# Fitting an antibody to a phage GIY-YIG protein

A tryptophan on a short helix stands out in this site, touched by both antibody chains. It belongs to the target, a GIY-YIG domain-containing protein from an uncultured Caudovirales phage.

Target sequence: MKRKLAGIYKIEHSSGYYYIGMSVSIFERWQSHYTSIKINKHSSTEFMNLWNSTKPYEWTFSIIESISITEYKKVSQLKGKELEKGFRQLLLRTERNHMSQHSITWSLNKDKKYFS

Starting antibody Fv: VH: DVQLQESGPSLVKPSQTLSLTCSVTGDSVSSIARSWIRKFPGNRLEYMGFVDYNGEIYYNPSLKSRISITRDTSKNQYYLDLNSVTTEDTATYYCANGPGQYWGQGTLVTVSA VL: DIVLTQSPATLSVTPGNSVSLSCRASQSVKTNLHWYQQKSHESPRLLIKYISTLLSGIPSRFSGSGSGTDFTLSINSVETEDFGMYFCQQILDLPLTFGGGTKLEIK

All structures and binding outcomes here are computed predictions, not assay results. Antibody residues carry H: (heavy) or L: (light), target residues have no prefix, and each chain is numbered sequentially.

## 1. H:S31W

H:Ser31 in CDR-H1 rests against Ser53 and hydrogen-bonds to it through its own backbone. How does tryptophan affect affinity?

Predicted affinity decreases, so the starting design remains the running best. Tryptophan bonds to Ser53's backbone and reaches Thr54 and Lys55, added contacts that leave the loss unexplained.

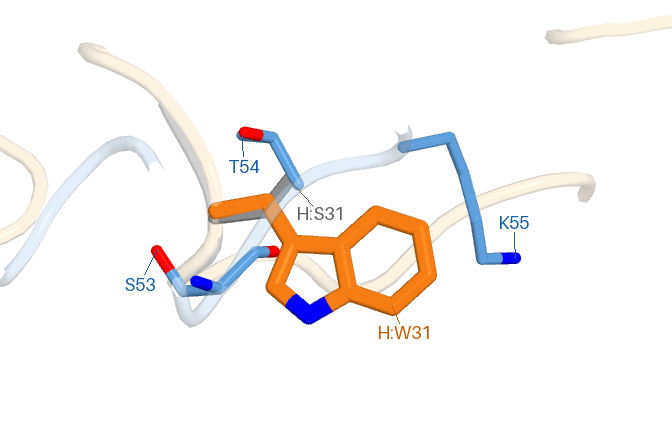
H:S31W beside Ser53, Thr54 and Lys55, with the old side chain gray, the new orange and target residues blue. Only one of the repeated predictions is pictured each time, with dashes for its possible hydrogen bonds; a bond that most other predictions lack is treated as absent in the text.

## 2. H:P99Q

H:Pro99 in CDR-H3 lies against Trp106. Is glutamine likely to hurt the interaction?

No, it is predicted to help greatly, and it joins the running best. Glutamine still touches Trp106, while H:Tyr53 gains contact with Asn49. Removing proline's ring may let the loop settle more comfortably.

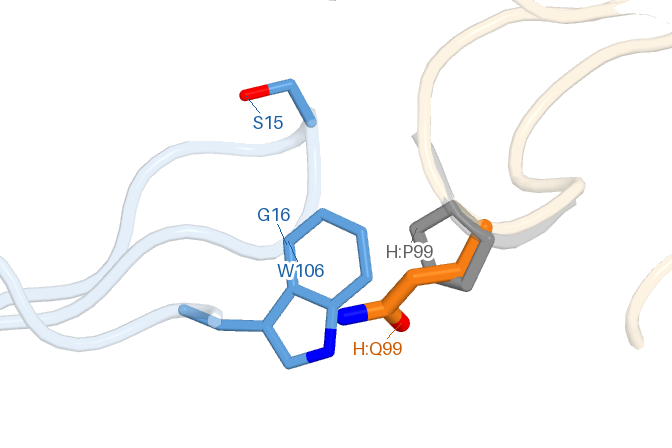
H:P99Q with Ser15, Gly16 and Trp106.

## 3. L:L96N

L:Leu96 in CDR-L3 also contacts Trp106. What is the likely effect of asparagine?

A large loss in binding is predicted, so leucine stays. The variant cannot be placed reliably on the target; a polar amide probably suits the tryptophan's surroundings poorly.

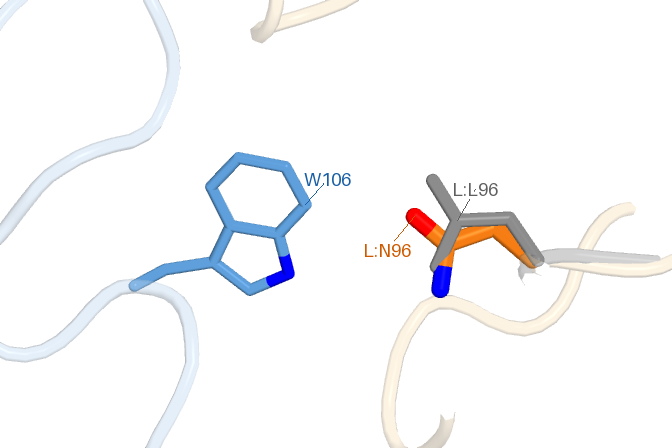
L:L96N laid onto the earlier design's pose, beside Trp106.

## 4. H:Y53I

H:Tyr53 in CDR-H2 touches Tyr17, Asn49 and Leu50 and hydrogen-bonds to Glu46's backbone. How does isoleucine fare?

It is predicted to fare better and is carried forward. Isoleucine sits against Tyr17, bonding to it through the antibody backbone. Further hydrogen bonds link H:Asn54 to Glu46, H:Gly26 to Lys55 and H:Gln99 to Gly16, suggesting that the smaller residue lets the heavy chain reseat.

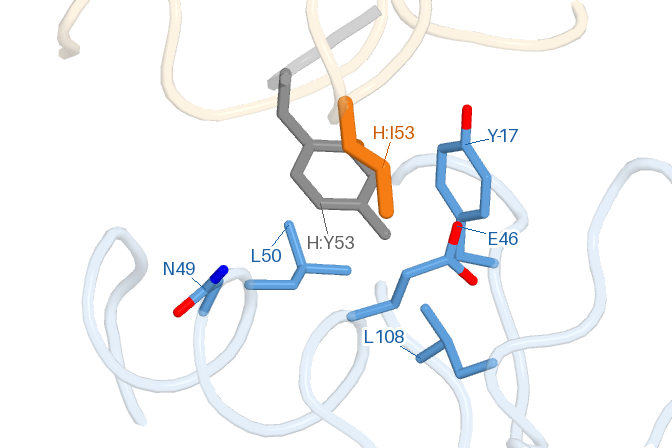
H:Y53I among Tyr17, Glu46, Asn49, Leu50 and Leu108.

## 5. H:D52I

H:Asp52 in CDR-H2 only grazes Tyr17. Does an isoleucine variant retain, exceed or fall short of the running best's binding?

It falls far short in the prediction. Isoleucine also merely grazes Tyr17, and the H:Asn54 bond to Glu46 disappears. Aspartate, which stays, may help shape the loop.

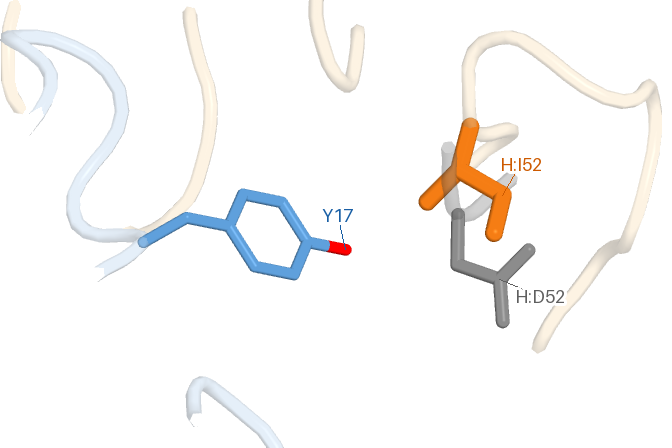
H:D52I beside Tyr17.

## 6. H:S31W

H:Ser31 still touches and bonds to Ser53. What does tryptophan do to affinity with H:P99Q+H:Y53I present?

It has no discernible effect on computed affinity, and serine stays. Tryptophan now meets Asn49; CDR-H3 gains hydrogen bonds to Ser14 and Ser15, while H:Ile32 and H:Gln101 leave Ser15. These changes may cancel. The contrast with step 1 suggests that a substitution's effect depends on its surroundings.

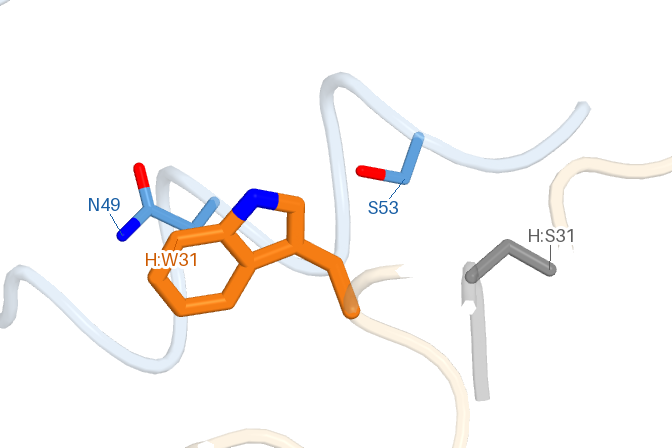
H:S31W with Asn49 and Ser53.

## 7. H:S31T+H:I53Q

H:Ser31 and H:Ile53 touch Ser53 and Tyr17 respectively, each bonding through its backbone. Is this pair of substitutions likely to hurt?

Yes, predicted binding weakens, and neither is kept. Threonine touches Ser53 without the bond, and glutamine bonds to Tyr17 without the packing. The links to Lys55 and Glu46 vanish, as does H:Phe50's contact with Trp106. Either substitution could be responsible.

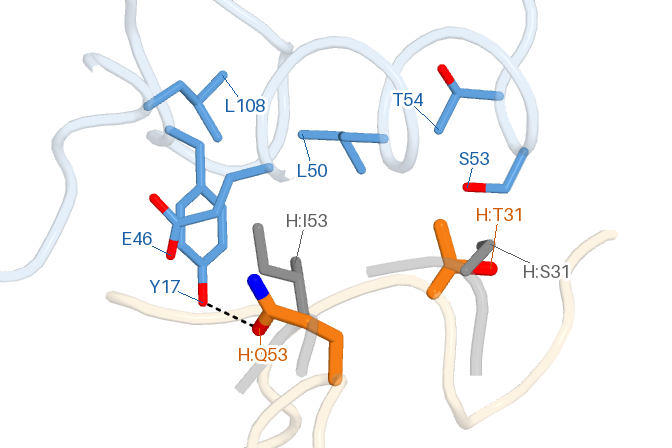
H:S31T+H:I53Q with Tyr17, Glu46, Leu50, Ser53, Thr54 and Leu108.

## 8. H:I53E

H:Ile53 offers Tyr17 a nonpolar surface and a backbone hydrogen bond. What is glutamate likely to do?

The prediction is a large loss in binding, with no trustworthy pose, so isoleucine stays. A carboxylate is plausibly unwelcome near hydrophobic Leu50 and acidic Glu46.

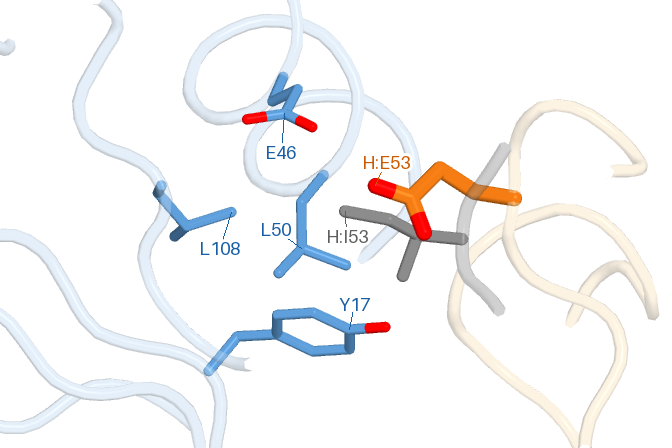
H:I53E with Tyr17, Glu46, Leu50 and Leu108.

## 9. L:L92Q

L:Leu92 in CDR-L3 contacts Ser103 and Ser116, its backbone bonding to Ser103. How does glutamine compare?

It is predicted to fare worse and is dropped. Glutamine keeps the backbone bond and adds a bond to Ser116, but leucine's packing goes. L:Lys30 also loses Ser100, and L:Tyr50 loses Lys10. The new bond apparently cannot repay these losses.

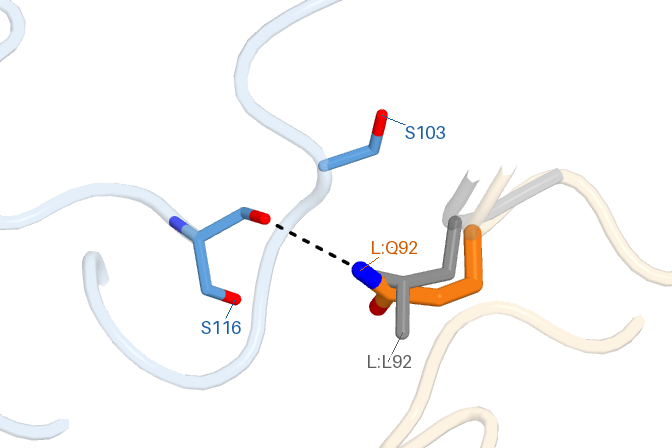
L:L92Q with Ser103 and Ser116.

## 10. H:F50R+L:T31L

H:Phe50 in CDR-H2 leans on Trp106, and L:Thr31 in CDR-L1 hydrogen-bonds to Gln101's backbone. Does the double variant match, exceed or trail the running best?

Its predicted binding trails far behind, with no reliable pose, and it is discarded. Replacing an aromatic neighbor of Trp106 with a charge is a plausible cause, though neither substitution is tested alone.

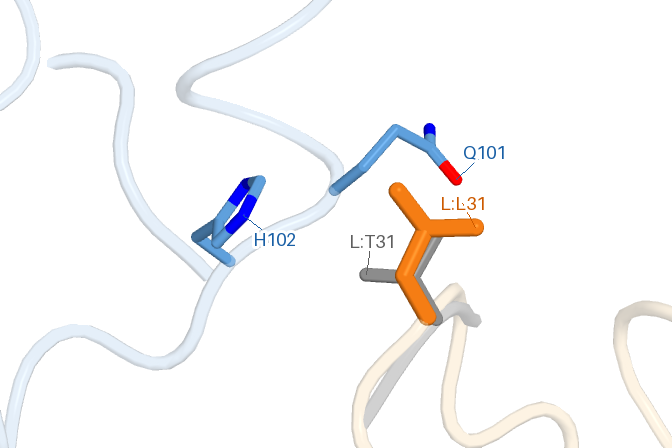
L:T31L laid onto the earlier design's pose, with Gln101 and His102.

## 11. L:L96K

L:Leu96 now only brushes Trp106. How does lysine affect affinity?

Predicted affinity drops sharply, and leucine again stays. No dependable complex emerges. Together with step 3, this suggests that the position needs nonpolar character even when direct contact is slight.

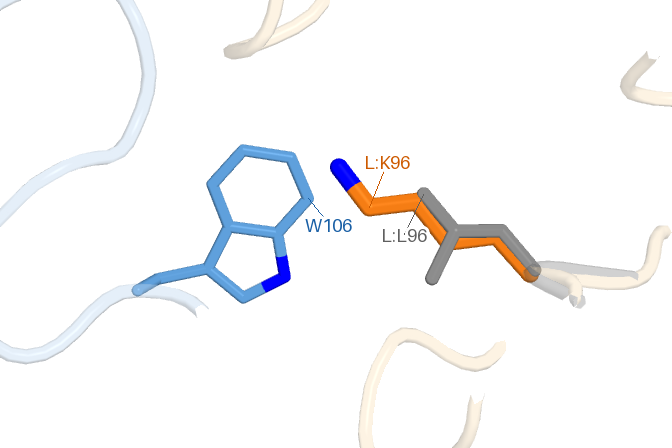
L:L96K laid onto the earlier design's pose, beside Trp106.

## 12. H:N97Q

H:Asn97 in CDR-H3 scarcely reaches Ser15. Would the longer glutamine hurt?

No, the modelled interaction stays about the same, and asparagine is retained. Glutamine finds no lasting target contact. Elsewhere, H:Asn54 settles against Glu46, while H:Ser31 and H:Gln99 lose hydrogen bonds and L:Asn32 leaves His102, apparently at little net cost.

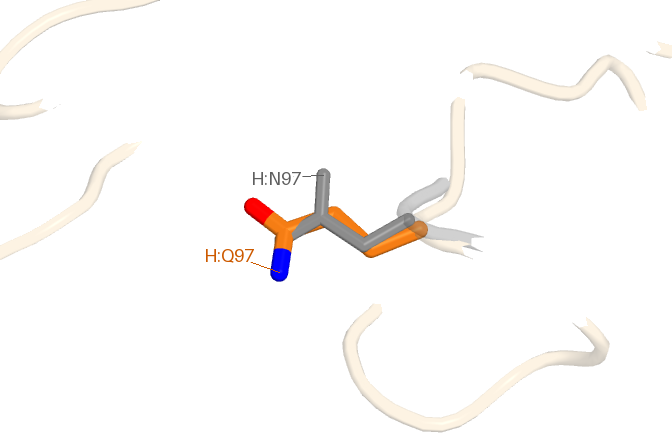
H:N97Q, with no target residue close enough to draw.

## 13. L:K49Y

Framework residue L:Lys49 forms a salt bridge with Glu12. What is the likely effect of tyrosine?

A loss in binding is expected, so lysine stays. Tyrosine hardly reaches Glu12, and L:Tyr50 shifts from Lys10 to Tyr18. Losing the charge pair is the likely cost.

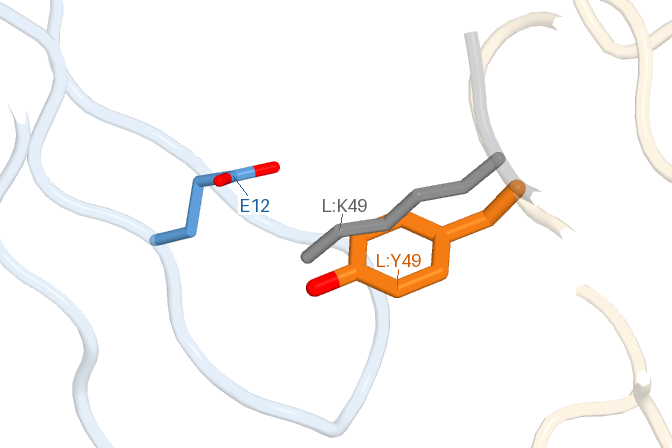
L:K49Y beside Glu12.

## 14. L:T31V+L:T53E

L:Thr31 bonds to Gln101's backbone, while L:Thr53 in CDR-L2 has no consistent target contact. How does this variant fare?

It is predicted to fare better and becomes the running best. Valine nestles against Gln101 and His102, and glutamate forms a salt bridge with Lys10 despite nearby Glu12. Ser15 gains a backbone bond with H:Gln99 but loses H:Gln101. The gain may come from packing, charge pairing or both.

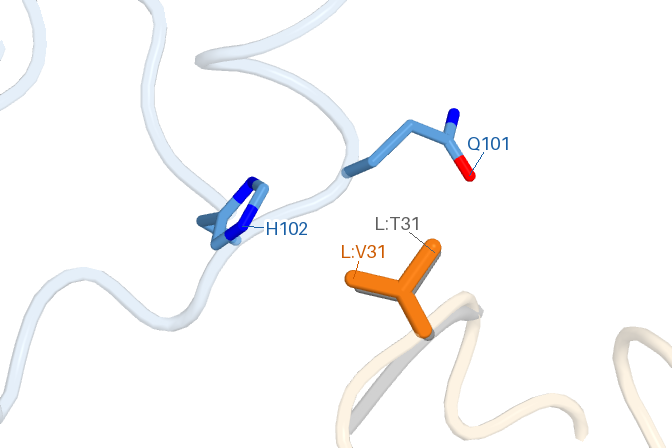
L:T31V with Gln101 and His102.

## 15. H:F50I+L:L94F

H:Phe50 contacts Trp106, and L:Leu94 in CDR-L3 contacts Thr105. Does this variant retain, exceed or fall short of the running best's binding?

It roughly retains the predicted binding and is not adopted. Isoleucine still meets Trp106, and phenylalanine spans Thr105 and Trp106, perhaps offsetting contacts lost with Leu50, Glu46 and Ser116.

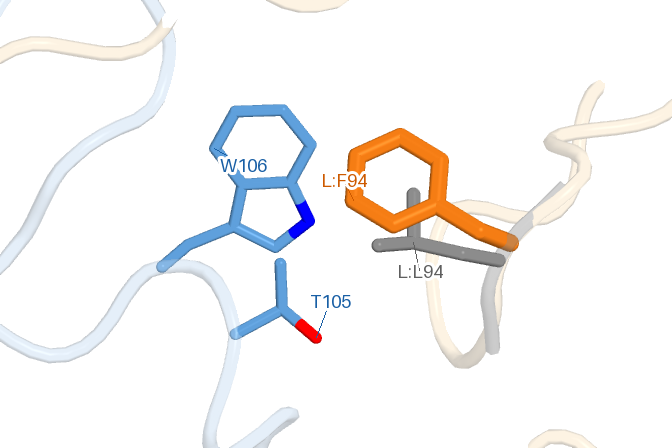
L:L94F with Thr105 and Trp106.

## What the target wants

The best design carries H:Y53I+H:P99Q+L:T31V+L:T53E and is predicted to bind far better than the start.

Final sequence: VH: DVQLQESGPSLVKPSQTLSLTCSVTGDSVSSIARSWIRKFPGNRLEYMGFVDINGEIYYNPSLKSRISITRDTSKNQYYLDLNSVTTEDTATYYCANGQGQYWGQGTLVTVSA VL: DIVLTQSPATLSVTPGNSVSLSCRASQSVKVNLHWYQQKSHESPRLLIKYISELLSGIPSRFSGSGSGTDFTLSINSVETEDFGMYFCQQILDLPLTFGGGTKLEIK

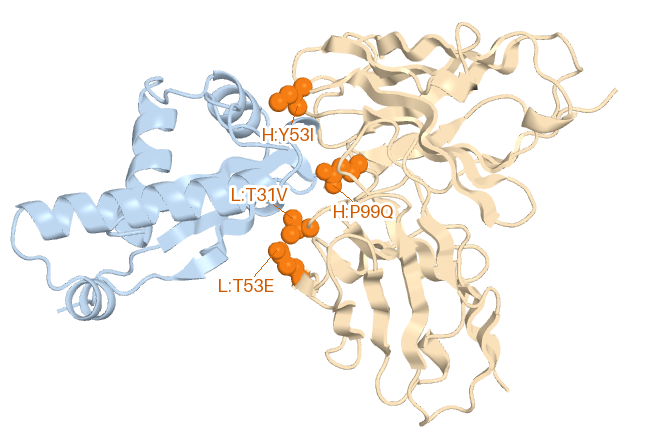
The final complex, target pale blue and antibody pale orange, with side chains that differ from the start as orange spheres.

The predictions favor nonpolar side chains around Thr105 and Trp106: leucine at L:96, with some freedom of shape at H:50 and L:94. They favor glutamine over proline at H:99, isoleucine at H:53 against Tyr17, and keeping H:Asp52 and H:Ser31.

On the light chain, they favor L:Lys49 opposite Glu12, L:Leu92 against Ser103, and L:Val31 together with L:Glu53. L:Lys30, L:Asn32 and the CDR-L3 backbone supply hydrogen bonds along the stretch from Ser100 to Trp106.

They disfavor polar or charged residues at L:96, an acid at H:53, isoleucine at H:52, and giving up existing packing or a salt bridge for a contact that only looks promising.